# Substitutions in a nanobody against cytidine deaminase

The target is cytidine deaminase from Eubacteriales.

Target sequence: MTPEELIAAARKAQNNSYSPYSQFKVGAALLTDGGNIYTGVNVENASFGLTVCAERVAIFNAISNGEKDFSAIAITGDHKGYTYPCGACLQVLAEFSPQIKILLTDENDNYQEYYLKDLLPQLFSLENQEVNI

Starting nanobody, numbered sequentially along the chain: QVQLQESGGGLVQAGGSLRLSCAASGSTSNIFIMGWYRQAPGKQRELVAAIKDDLTANYANSVKGRFTISRDNAANTVYLQMNSLKPEDTAVYYCNVLQQLTPEYMRLYWGQGTQVTVSS

All structures and binding effects here are computed rather than measured, and they may be mistaken.

## Mutant 1: I33T, L98N and R107K

Q: In which direction do I33T, L98N and R107K move predicted binding?

A: Sharply downward from the start. The binder's I33 in CDR1 originally rests on target E5, while in CDR3 its L98 meets target M1 and I37 and its R107 grazes target N36. The mutant has no reliable pose. Making two hydrophobic side chains polar may be costly, but no single substitution can be blamed.

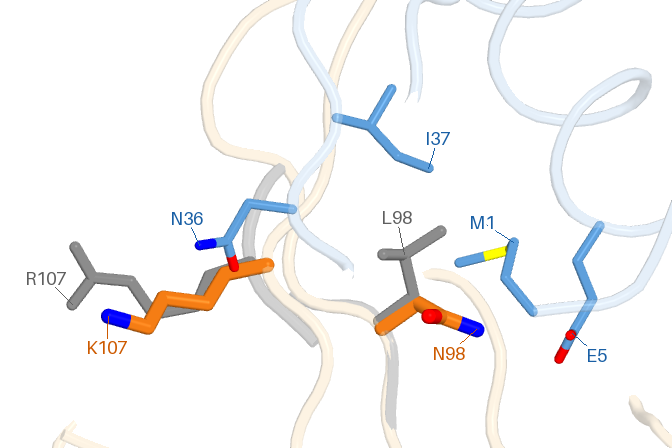
L98N and R107K overlaid on the earlier pose near target M1, E5, N36 and I37, with old side chains gray, new ones orange and target residues blue. Here and below, any dashes link polar atoms that lie close in one sampled model; some don't hold up in repeat predictions, and the text doesn't count them.

## Mutant 2: E104M

Q: Would E104M be a step backward?

A: No, it is a large predicted step forward and becomes the running best. This CDR3 position keeps its backbone hydrogen bonding with target T39, and now also lies against and hydrogen-bonds through its backbone to target N61. A flexible, uncharged side chain probably settles against that helix more easily than glutamate. The gain comes even though binder D53 loses its salt bridge to target K12 and binder Y105 leaves target I37.

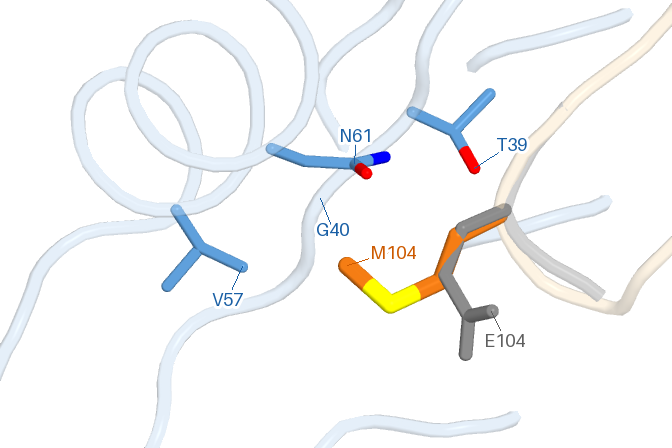
E104M beside target T39, V57 and N61.

## Mutant 3: F32I, Y105T and M106L

Q: Are F32I, Y105T and M106L predicted to strengthen or weaken binding?

A: To weaken it greatly. In the running best, CDR1's F32 covers target A8 and K12. In CDR3, Y105 lies along target N36 and Y38, hydrogen-bonding to N36, while M106 touches target A9 and pairs its backbone with target I37. No dependable pose remains. Shorter, branched side chains may fill these sites poorly, though their effects cannot be separated.

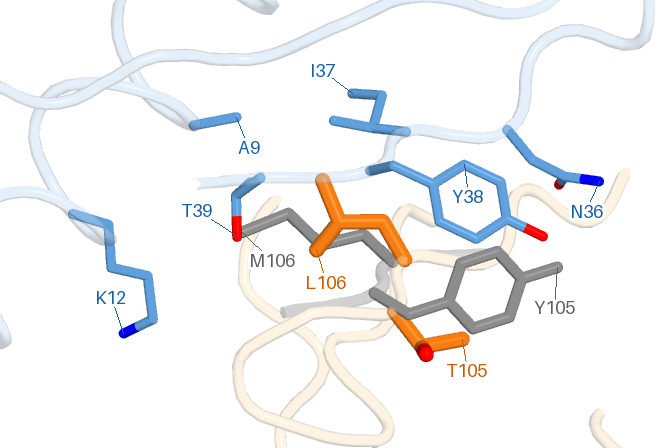
M106L and Y105T overlaid on the earlier pose near target A9 and N36 through T39.

## Mutant 4: I33V

Q: Plainly, does I33V help or harm?

A: It harms predicted binding severely. Binder I33 leans on target E5, and with valine there the complex has no convincing pose. Valine is only one carbon smaller, so that contact hardly explains so large an effect.

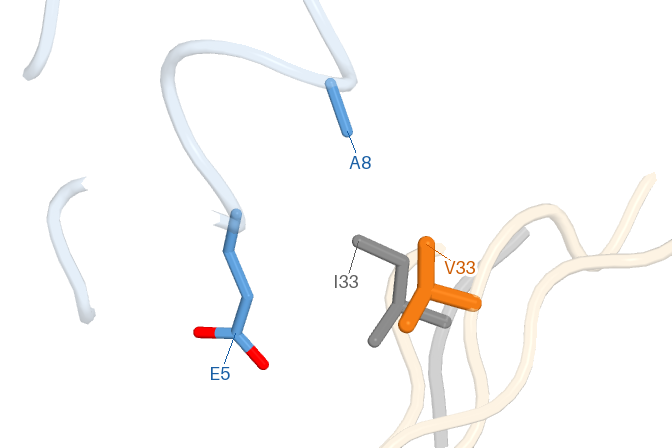
I33V beside target E5 and A8.

## Mutant 5: F32M, I33R and L98W

Q: With F32M, I33R and L98W, would you expect a stronger or weaker binder?

A: A much weaker one, by prediction. The replaced side chains meet target A8 and K12 (binder F32), E5 (binder I33), and M1 and I37 (binder L98). Although arginine could in principle pair with target E5, no trustworthy pose emerges. Crowding by arginine or tryptophan is a possible cause, as is losing the phenyl ring.

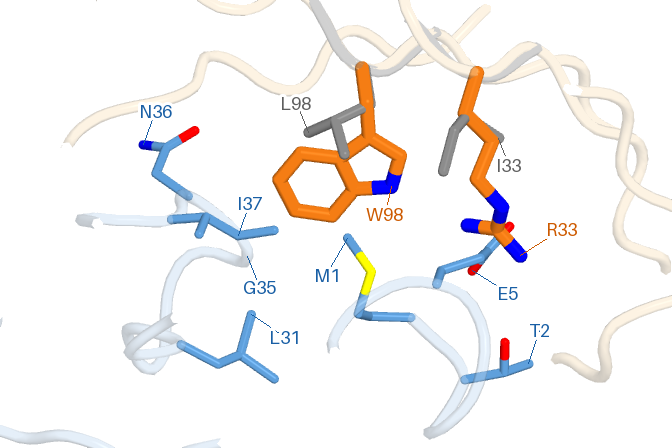
L98W and I33R overlaid on the earlier pose near target M1, E5 and I37.

## Mutant 6: M106F

Q: Which way does M106F shift predicted binding?

A: Neither way appreciably, so the running best stands. Phenylalanine keeps methionine's contact with target A9 and the backbone pairing with target I37, and it also nestles against target K12, I37 and T39. The ring evidently fits between helix and strand, but more contact need not bring a benefit.

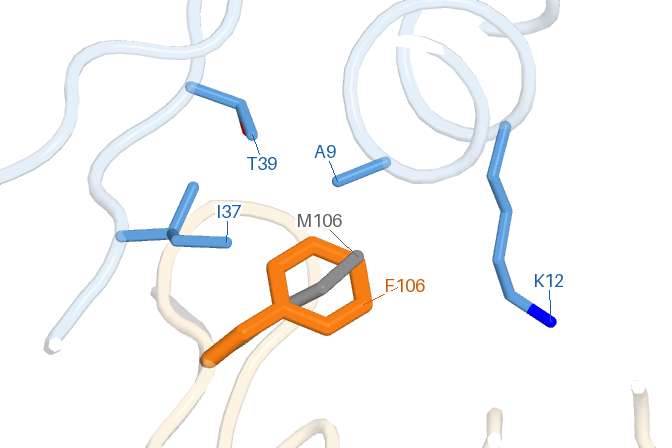
M106F among target A9, K12, I37 and T39.

## Mutant 7: N58R, Y105L and M106F

Q: Would N58R, Y105L and M106F set the binder back?

A: No, predicted binding improves, and all three enter the running best. In CDR2, N58 has no steady partner, whereas R58 forms a salt bridge with target E4. Binder L105 still lies along target N36 and Y38 without tyrosine's hydrogen bond, and binder F106 meets target A9 and T39. Elsewhere, binder L98 reaches target E5, binder Q100 hydrogen-bonds to target K12, and binder L108 pairs its backbone with target G35. Since M106F alone is neutral, the gain probably involves the other substitutions.

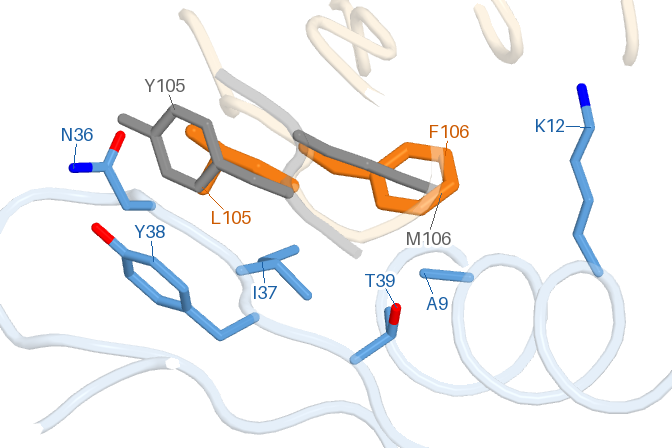
M106F and Y105L beside target A9, K12 and N36 through T39.

## Mutant 8: I33V, N96I and Q100E

Q: Should I33V, N96I and Q100E strengthen or weaken binding?

A: They are predicted to strengthen it, and this mutant becomes the running best. In CDR3, I96 trades a hydrogen bond to target E5 for packing against target T2 and E5, while E100 replaces a hydrogen bond to target K12 with a salt bridge. Binder L108 also gains contact with target I37. Both the packing and the charge pairing may contribute. Binder V33 only brushes target E5 and A8, yet a substitution that fares badly alone in mutant 4 is tolerated in this setting.

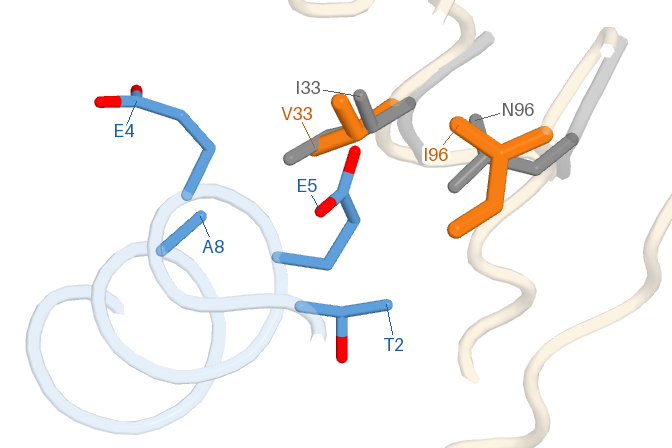
N96I and I33V near target T2, E4, E5 and A8.

## Mutant 9: E100P

Q: Simply put, is E100P a help or a harm?

A: A harm, as predicted binding falls. Proline gives up the salt bridge to target K12 and finds no stable partner. Binder R58 also loses its salt bridge to target E4, binder I96 leaves target T2, and binder L108 leaves target I37. These scattered losses suggest that proline's rigid backbone shifts the fit, beyond simply removing a charge.

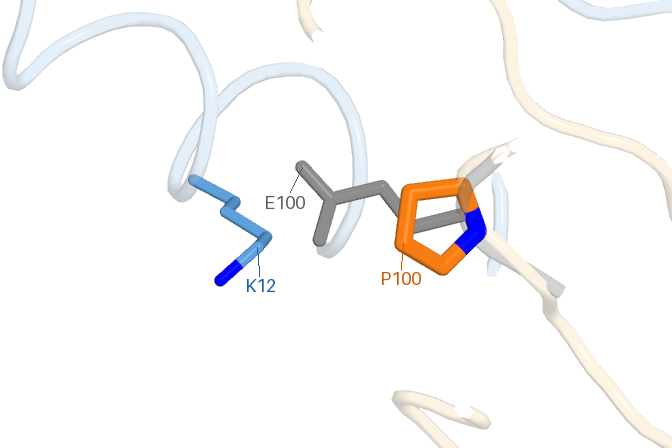
E100P beside target K12.

## Mutant 10: E100R, F106M and R107I

Q: Would you call the result of E100R, F106M and R107I stronger or weaker?

A: Far weaker in the prediction, with a different pose. Binder R100 has no lasting contact, plausibly because it would repel target K12, the former partner of E100. Binder position 106 moves from the surface around target A9 and I37 to target Y84 and C86. Binder position 107 leaves target G34 through N36 for H79 and G81. Any of the substitutions could contribute to this relocation.

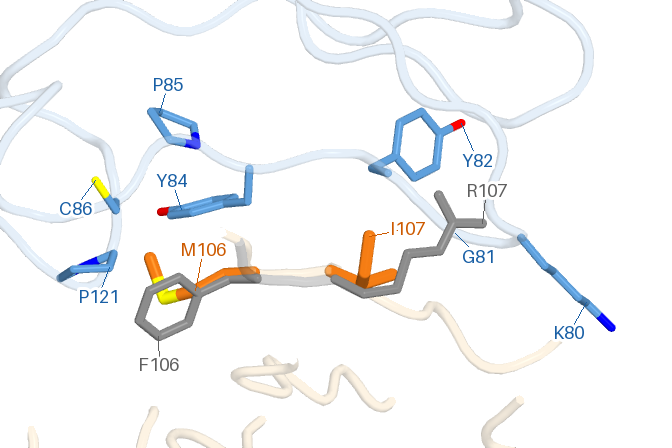
F106M and R107I, with the old binder overlaid on the new pose, near target G81, Y84 and C86.

## Mutant 11: L98T, L105P and L108Y

Q: Where do L98T, L105P and L108Y take predicted binding?

A: Steeply downward, leaving no credible pose. In the running best, these CDR3 leucines cover target E5 (binder L98), N36 and Y38 (binder L105), and T2, E5 and I37 (binder L108). Proline might distort the backbone running along the target strand, threonine offers less hydrophobic surface, and tyrosine might crowd its site. This mutant cannot distinguish those explanations.

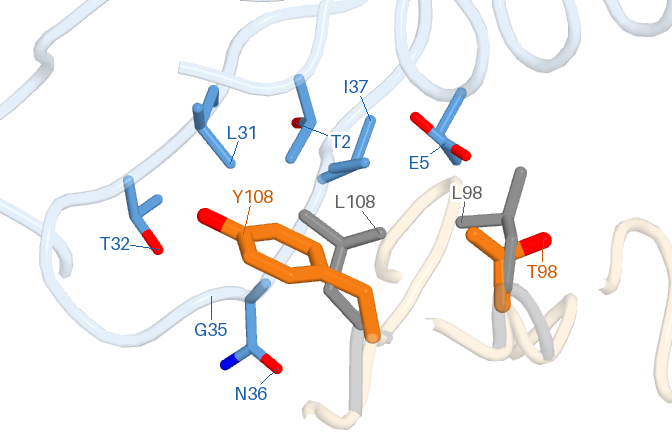
L108Y and L98T overlaid on the earlier pose near target T2, E5, G35 and I37.

## Mutant 12: R107W

Q: Is R107W a backward step?

A: Yes, predicted binding worsens greatly. Binder R107 hydrogen-bonds to the backbone of target G34 and lies over target G35 and N36, whereas tryptophan keeps only N36. The binder's framework residues Y37 and L47 also lose packing against target E5 and E4, respectively. New contacts, including a salt bridge from binder R58 to target E5, do not compensate. Arginine's slender reach and polar tip appear to suit this turn better than a bulky ring.

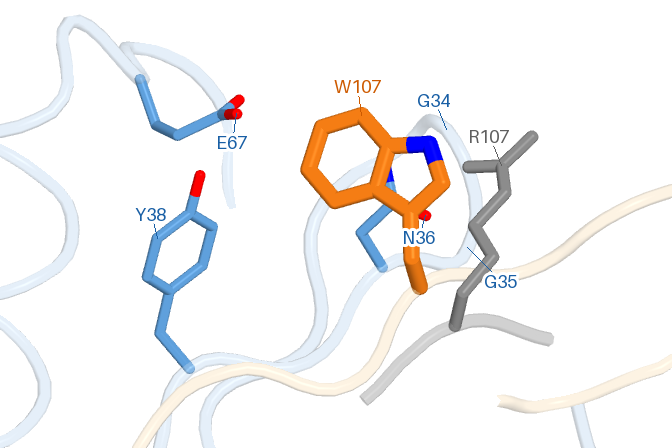
R107W beside target G34, G35 and N36.

## Mutant 13: L98M

Q: Is L98M expected to strengthen or weaken binding?

A: Neither; predicted binding stays about the same, and leucine remains. Methionine keeps the contact with target E5 and extends to target A9. The site seems to accept another hydrophobic side chain of similar size.

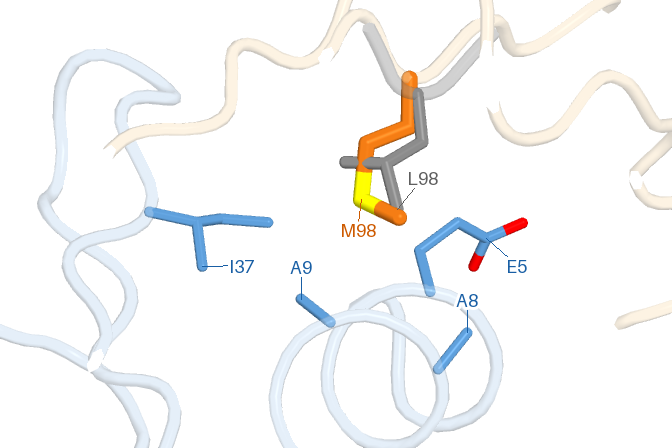
L98M near target E5, A8, A9 and I37.

## Mutant 14: R58M

Q: In plain terms, does R58M help or harm?

A: Neither, really, according to the prediction, and arginine stays. Methionine still lies against target E4 but loses the salt bridge and the hydrogen bonds to the backbone of target N108 and D109. Those polar contacts seem dispensable here, perhaps because water competes for them.

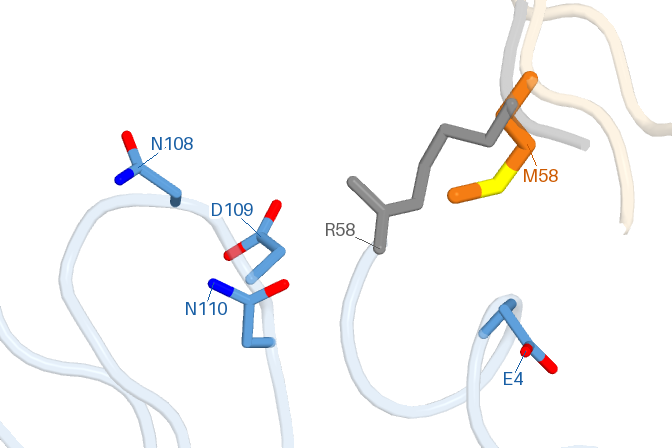
R58M near target E4, N108 and D109.

## Mutant 15: R58E, I96K and F106Y

Q: If R58E, I96K and F106Y were made, would the binder be stronger or weaker?

A: Much weaker, as modelled. Binder E58 puts a negative charge beside target E4, a likely repulsion. Binder K96 gains a salt bridge to target E5 but gives up isoleucine's packing, and binder Y106 keeps phenylalanine's contacts except with target K12. The binder's Y37 and L47 again lose their packing on the target helix. The charge clash is a reasonable suspect, but it is not tested alone.

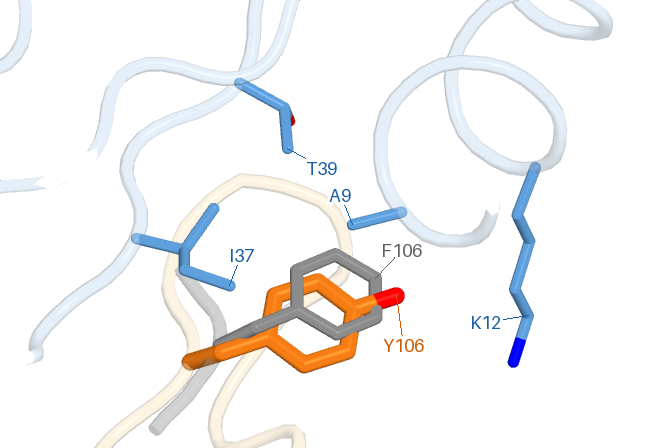
F106Y among target A9, K12, I37 and T39.

## What this target wants

The best design overall is mutant 8, which carries I33V, N58R, N96I, Q100E, E104M, Y105L and M106F. It has a confidently modelled interface and is predicted to bind far better than the start.

Final sequence: QVQLQESGGGLVQAGGSLRLSCAASGSTSNIFVMGWYRQAPGKQRELVAAIKDDLTARYANSVKGRFTISRDNAANTVYLQMNSLKPEDTAVYYCIVLQELTPMLFRLYWGQGTQVTVSS

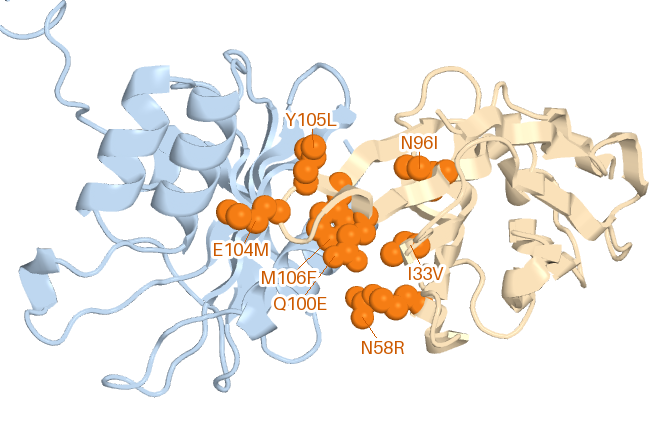
The whole final complex, with the target pale blue, the binder pale orange and side chains that differ from the start as orange spheres.

The predictions favor a CDR3 whose backbone at positions 103, 104, 106 and 108 hydrogen-bonds along the target strand from G35 to T39. Methionine at binder 104, against target N61, is the clearest single gain. The favored design also has leucine at 105 and 108, phenylalanine at 106, where methionine is comparable, and arginine at 107 reaching the backbone of target G34.

Against the target's first helix, the predictions favor hydrophobic side chains at binder 32, 96 and 98, supported by framework Y37 and L47, and glutamate at 100 facing target K12. Binder 58 accepts arginine or methionine beside target E4, while the tolerance for valine at 33 depends on context.

They disfavor proline at binder 100 and tryptophan at 107. Mutants with several substitutions also suggest, less firmly, avoiding like charges opposite target E4 and K12, proline at binder 105, and small polar or very bulky residues at binder 98.